# Mutating a nanobody against a Micrococcales maleylpyruvate isomerase N-terminal domain-containing protein

The nanobody covers a mostly helical surface of its target, a maleylpyruvate isomerase N-terminal domain-containing protein from Micrococcales. Acidic and basic side chains lie there beside a small nonpolar patch. All structures and binding effects described here are computed, and none is measured.

Target sequence: MTEHASQLCRQAQARLMHRVVQLTDKDIRSPSLLPDWTVGHVLTHLARNADAHSRRLSGALHGRDVPKYESGQEQRRNEIQEGSTRSAREIIADLNVSMSHLEEIFTQCTSSRVA

Starting nanobody: QVQLVESGGGLVQAGGSLRLSCAVSGRSLSLYTMGWFRQAPGKEREFVATIRWSDGSTLYADSVKGRFTISRDTAKNMVFLQMNSLKIEDTALYYCAVINSGQTGNKPSEGYYYYWGQGTQVTVSS

Structure prediction before any mutation:
Amino acid sequence: MTEHASQLCRQAQARLMHRVVQLTDKDIRSPSLLPDWTVGHVLTHLARNADAHSRRLSGALHGRDVPKYESGQEQRRNEIQEGSTRSAREIIADLNVSMSHLEEIFTQCTSSRVA
Amino acid sequence: QVQLVESGGGLVQAGGSLRLSCAVSGRSLSLYTMGWFRQAPGKEREFVATIRWSDGSTLYADSVKGRFTISRDTAKNMVFLQMNSLKIEDTALYYCAVINSGQTGNKPSEGYYYYWGQGTQVTVSS
Repeated sequence: MTEHASQLCRQAQARLMHRVVQLTDKDIRSPSLLPDWTVGHVLTHLARNADAHSRRLSGALHGRDVPKYESGQEQRRNEIQEGSTRSAREIIADLNVSMSHLEEIFTQCTSSRVA
Repeated sequence: QVQLVESGGGLVQAGGSLRLSCAVSGRSLSLYTMGWFRQAPGKEREFVATIRWSDGSTLYADSVKGRFTISRDTAKNMVFLQMNSLKIEDTALYYCAVINSGQTGNKPSEGYYYYWGQGTQVTVSS
């Protein structure tokens, strides 16, 4: 993981948060471009993707074999569905926490890898 | 950053009770779910219980249901594990851990958790 890639990820996350912090509960319930998913589903999915990257990256940093979750898709589908029913404030806060944690892991990667 | 400190472990006879505590400091806890894990010698760390900080909802491993109760004190930033009817099989190093509350469902794998304490030893004797 390079410092340049870490900066690009940080910048993309900041642009995303700038766009989403203004969303209301009405916005969160609006249909997305994905069939059967609201904007709330999409944002919840992004948060869970950030968490998955954090787990895999953290495992690699510590030499751990991160176990694959059983059947993966069902658990992820349920998490997204449950998460999508929350308020805009909760979904936005969730996304911010997940992305901030991923940034922390990226910082550990760049600090640990002497280029 | 979140820091976790466990306490309350010790030696207890089978059938007895102990209450573990986890003092939590750092960022706002309203966005986290708190969990207890345990590790017996020679075994992998296993899930015990969780409590969502915001609403108090709980989840338990089957092996401890009805005997253990997880609870929280939001004013003191503390999480507790009341352990009753202790068995020799409950002997382990017990860890407190946190995960983003947005990650719902059963999360038994330690790899999901962001921050960990150093653990407190519970030893159950016959």

Numbering is sequential along each chain, not by an antibody scheme. Every mutation is in the nanobody, and each mutant is compared with the incumbent, the best design so far.

## Y to D at position 32, T to Y at position 104, G to L at position 105

This combination of CDR1 and CDR3 mutations is predicted to be severely damaging. Originally, Y32 grazes target V97, T104 grazes target E79 and E82, and G105 has no steady partner. The mutant cannot be placed reliably, and the added charge and bulk cannot be judged separately.

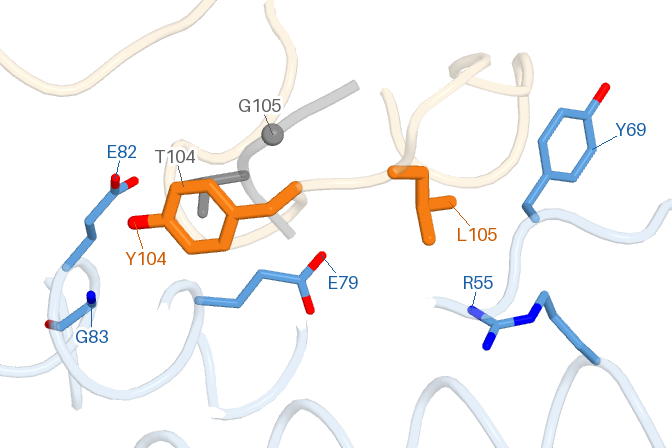
T to Y at position 104 and G to L at position 105 near target R55, E79 and E82, with old side chains gray, new ones orange and target residues blue. In every panel, a dashed line is a polar contact in that particular model; the description keeps to bonds found in a majority of the models.

## L to A at position 31

Alanine at this CDR1 site is predicted to strengthen binding greatly. Leucine touches target V97, whereas alanine reaches both A93 and V97. Nanobody Y32 also settles against target V97, and Y115 against E104, suggesting that the smaller side chain allows a closer fit. This mutant becomes the incumbent.

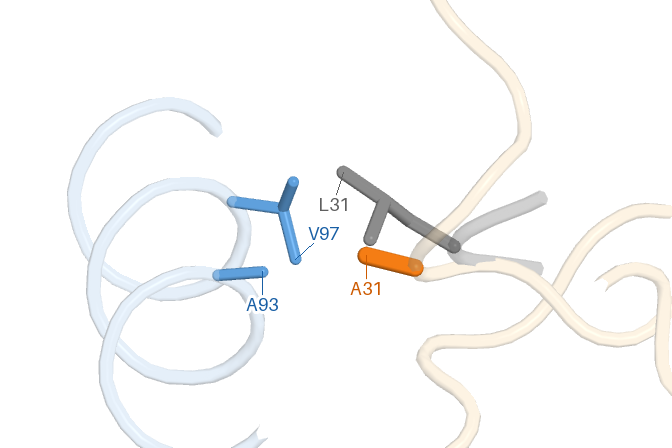
L to A at position 31, with target A93 and V97.

## Y to K at position 32

Lysine in this CDR1 position is predicted to destabilize the complex sharply. The tyrosine it replaces rests on target V97, and no dependable binding arrangement emerges without it. A charged, flexible chain is probably a poor partner for valine.

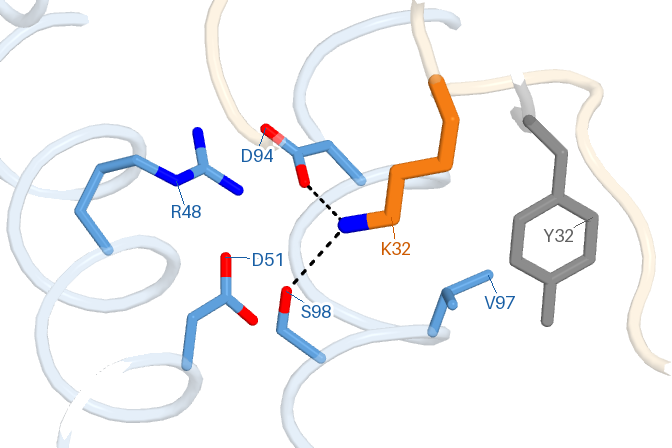
Y to K at position 32, with target V97, D51 and D94.

## G to K at position 102

This CDR3 mutation is predicted to be highly damaging. The glycine backbone hydrogen-bonds to target R48, while the mutant's placement is uncertain. Lysine may crowd the site, repel the arginine or restrict the loop's shape.

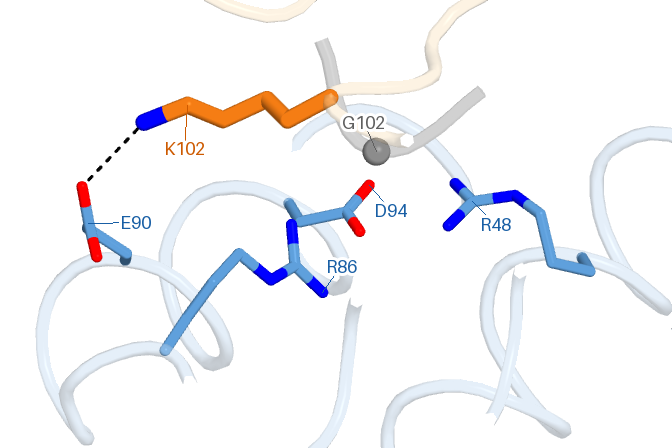
G to K at position 102, with target R48, R86 and D94.

## Y to W at position 114

Tryptophan at this CDR3 site is predicted to weaken binding. Tyrosine lies against target D51 and H101 and hydrogen-bonds to D51. The larger ring adds contact with target V97 but loses that bond, and nanobody N100 loses its bond to the target D94 backbone. Here the extra surface apparently fails to compensate.

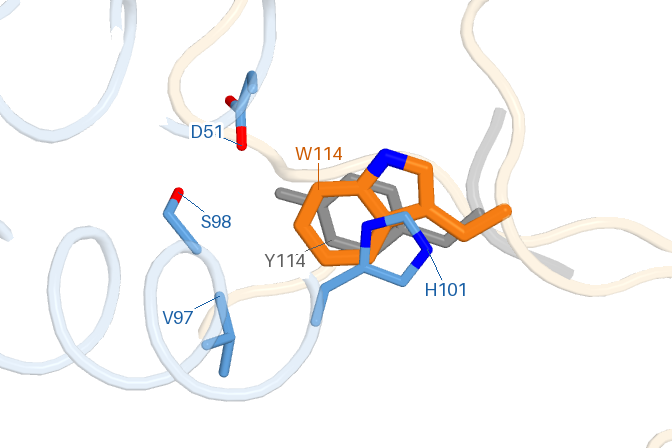
Y to W at position 114, with target D51, V97 and H101.

## Y to E at position 32

Glutamate in CDR1 is predicted to weaken binding severely. It replaces the ring that covers target V97, and the model finds no reliable pose. Since lysine fares similarly, losing the ring or burying a charge probably matters more than the charge's sign.

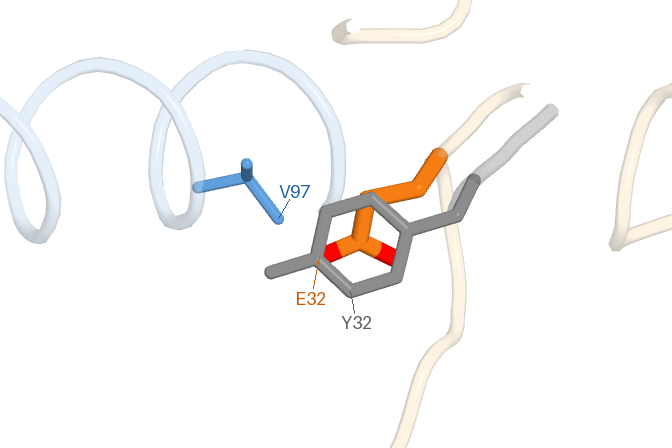
Y to E at position 32, with target V97.

## Q to D at position 103

This CDR3 mutation is predicted to be tolerated, with essentially no change. Glutamine hydrogen-bonds to target D51 and R55. Aspartate forms salt bridges with target R48 and R55 but sits near the like charges of D51 and E79, so attraction and repulsion may cancel. Elsewhere, nanobody R27 pairs with target E104 and the loop reaches target E70, while A31 leaves target V97. The incumbent keeps glutamine.

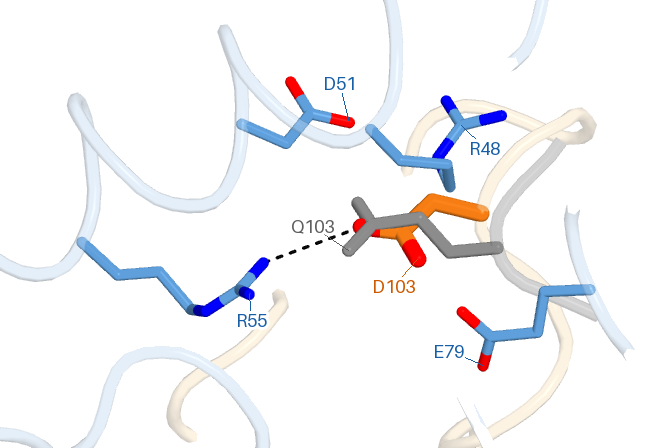
Q to D at position 103, with target R48, D51, R55 and E79.

## S to I at position 28

Isoleucine at this CDR1 site is predicted to be advantageous. Neither residue touches the target steadily, but nanobody L29 now meets target V97, and nanobody R52 forms a salt bridge with target E90. The benefit may be indirect, arising from how the loop sits. The mutation is carried forward.

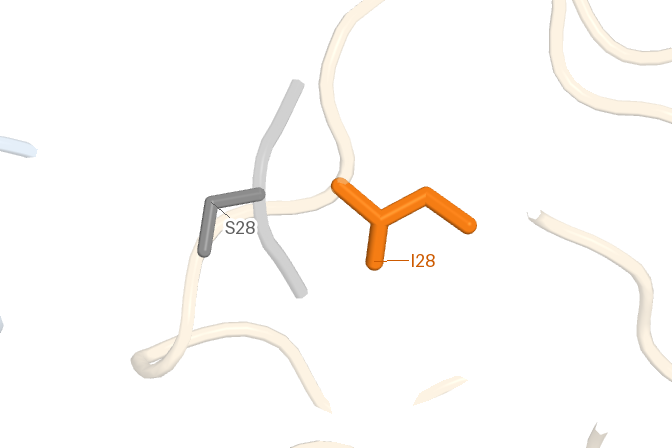
S to I at position 28, with no target residue close enough to draw.

## Y to F at position 32

Phenylalanine here is predicted to destabilize the complex. Like tyrosine, it lies against target V97, but the bridge between nanobody R52 and target E90 disappears. The local contacts do not explain why removing the hydroxyl matters.

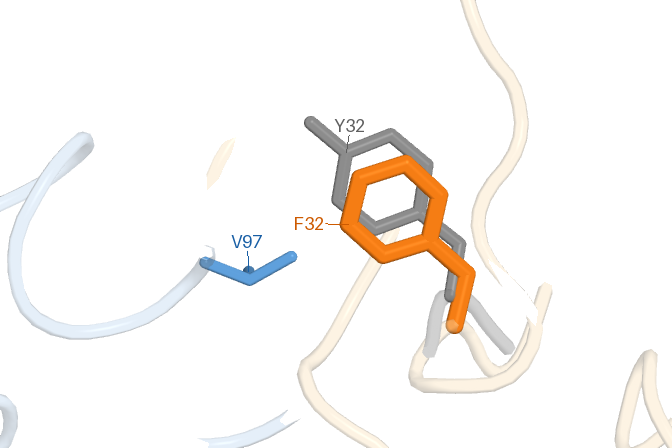
Y to F at position 32, with target V97.

## N to H at position 100

Histidine at this CDR3 position is predicted to be very damaging. Asparagine hydrogen-bonds to the side chain and backbone of target D94 and touches V97. The mutant has no trustworthy pose, perhaps because a ring cannot fit where the compact amide does.

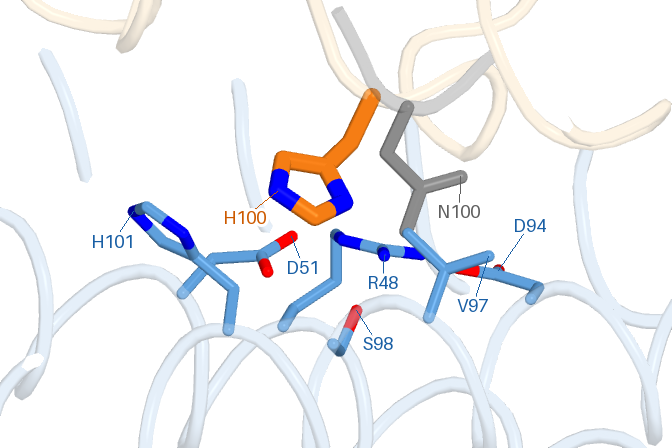
N to H at position 100, with target D51, D94, V97 and S98.

## E to S at position 110, G to E at position 111, Y to W at position 114

Together, these CDR3 mutations are predicted to stabilize the complex. Position 110 remains without a steady partner, and position 111 still only brushes target R55. W114 gives up tyrosine's hydrogen bond to target D51 but spans D51, V97, S98 and H101. Nanobody I28 now lies against target A93, N96 and V97, while L29 leaves V97 and N100 loses its bonds to D94.

Tryptophan alone was unfavorable in an earlier background, so its value may depend on context, and no single mutation can take the credit. All three enter the incumbent.

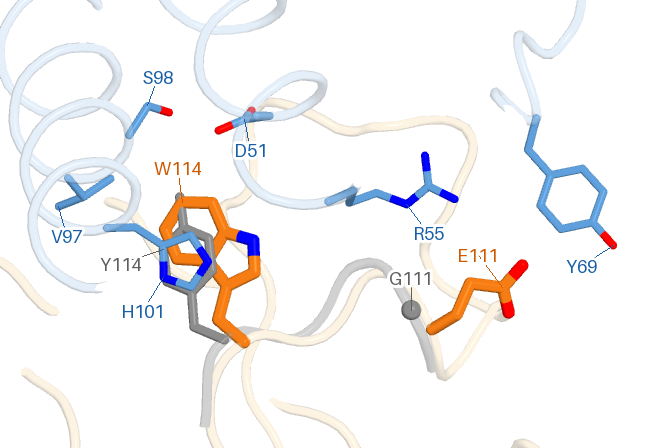
Y to W at position 114 and G to E at position 111, with target D51, R55, V97 and H101.

## Y to F at position 32, in the updated incumbent

In this background, phenylalanine is predicted to weaken binding. Tyrosine rests on target V97, whereas phenylalanine holds no steady contact. The hydroxyl may help position the ring or its loop, although it shows no hydrogen bond to the target.

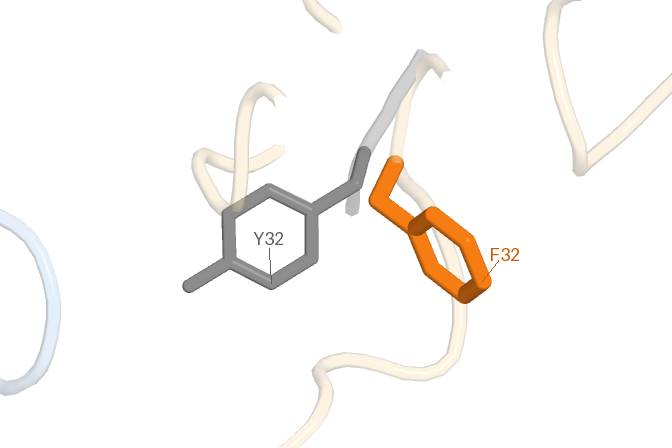
Y to F at position 32, with the old binder laid onto the new pose and no target residue close enough to draw.

## N to M at position 100, E to D at position 111, Y to W at position 112

This CDR3 set is predicted to destabilize the complex markedly. In the incumbent, N100 hydrogen-bonds to target D51 and S98, E111 skims target R55, and Y112 leans on R55. The mutant cannot be positioned with confidence. Methionine cannot reproduce the amide's bonds, but the other mutations may also contribute.

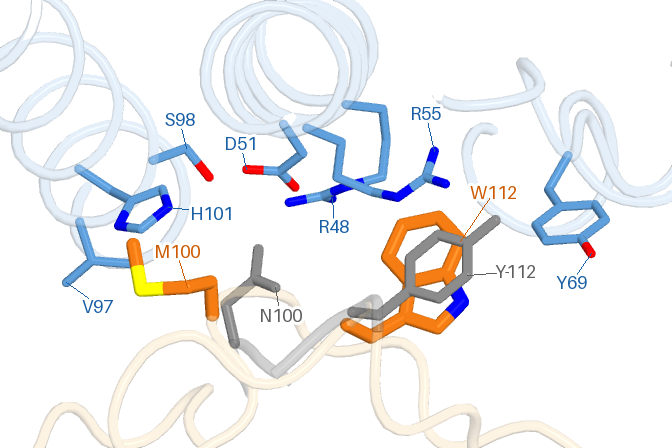
N to M at position 100 and Y to W at position 112, laid onto the earlier design's pose, with target D51, R55 and S98.

## S to N at position 57

This CDR2 mutation is predicted to be tolerated, leaving binding about the same. Neither small polar residue engages the target steadily, which fits a neutral result. Serine stays.

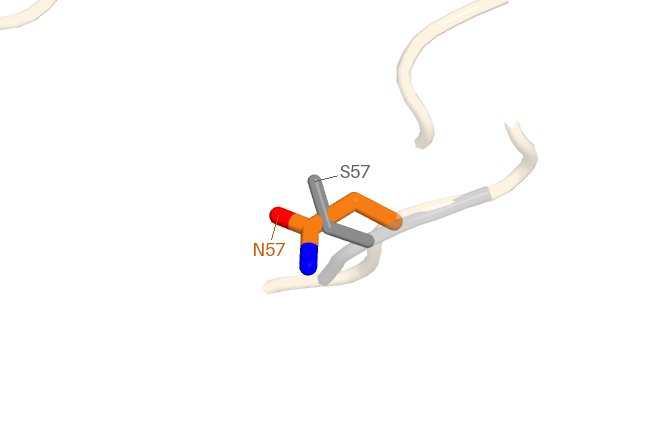
S to N at position 57, with no target residue close enough to draw.

## G to Y at position 102, T to S at position 104, Y to T at position 115

These CDR3 mutations are predicted to weaken binding greatly. The pose shifts, and light contacts at positions 102 and 104 become firmer. Y102 meets target A93, D94 and V97 and bonds through its backbone to R86, while S104 touches target R86 and bonds to the E79 backbone. N100 regains target D94 and V97.

However, position 115 trades its packing and hydrogen bond with target E104 for a bond to S58, and I28 leaves target A93, N96 and V97. The new contacts apparently cannot replace those lost.

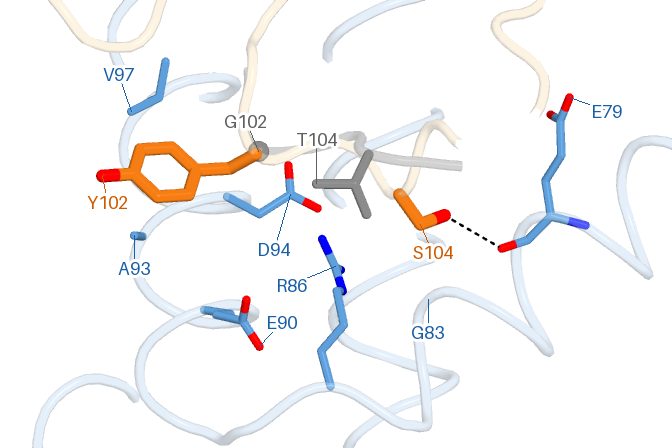
G to Y at position 102 and T to S at position 104, with the old binder laid onto the new pose, near target E79, R86, D94 and V97.

## G to R at position 102, G to P at position 105, N to G at position 106

This CDR3 combination is predicted to be severely damaging. In the incumbent, G102 sits lightly against target R48, E79, R86 and D94, the G105 backbone bonds to target E79, and N106 grazes target S71, Q75 and E79. No credible pose results. Arginine adds charge near target arginines and proline removes a backbone donor, but their effects are not isolated.

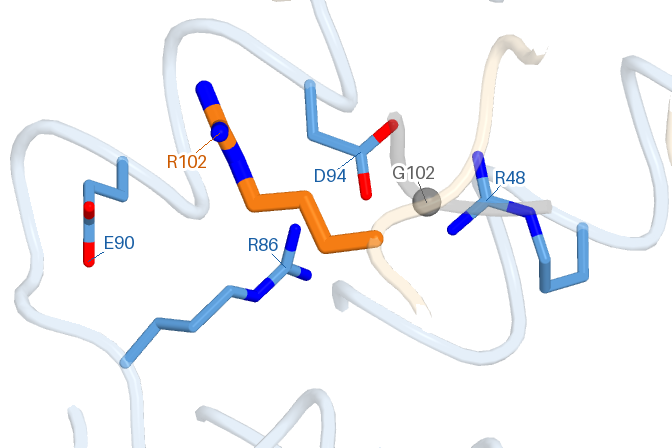
G to R at position 102, with target R48, R86 and D94.

## G to K at position 105, N to S at position 106, Y to P at position 112

These CDR3 replacements are predicted to destabilize the complex strongly. They alter the glycine bonded to target E79, its lightly engaged neighbor and the ring lying on target R55. The mutant's placement is unresolved, possibly because lysine and proline disturb the loop's shape.

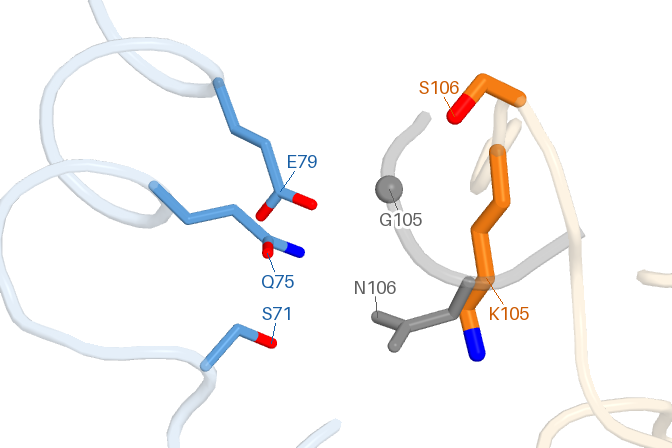
N to S at position 106 and G to K at position 105, laid onto the earlier design's pose, with target S71, Q75 and E79.

## The final design

The best design carries S to I at position 28, L to A at position 31, E to S at position 110, G to E at position 111 and Y to W at position 114. It is predicted to bind far better than the starting nanobody, with a confidently modelled interface.

Final nanobody: QVQLVESGGGLVQAGGSLRLSCAVSGRILSAYTMGWFRQAPGKEREFVATIRWSDGSTLYADSVKGRFTISRDTAKNMVFLQMNSLKIEDTALYYCAVINSGQTGNKPSSEYYWYWGQGTQVTVSS

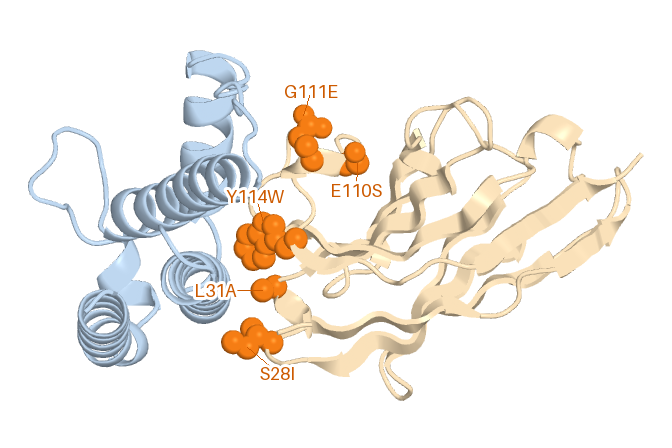
The final complex, with the target pale blue, the binder pale orange and side chains that differ from the start as orange spheres.

## What the target wants from a binder

The predictions favor close nonpolar coverage of target V97 and its neighbors. In CDR1, this means isoleucine at position 28, small alanine at 31 and tyrosine at 32, where even phenylalanine falls short.

In CDR3, they favor compact, polar N100 bonding to target D51 and S98, with an aromatic residue at 114 over target D51 and H101. Tryptophan is favored there only in the combination with S110 and E111. Y112 covers target R55, Y115 bonds to target E104, and the G105 backbone bonds to target E79, though none of these is tested alone. Position 103, amid mixed target charges, accepts glutamine or aspartate.

The predictions argue against charge at position 32, histidine at 100 and lysine at 102. Every mutant that replaces G102 or G105 fares much worse, usually alongside other mutations, so keeping both glycines is the cautious choice.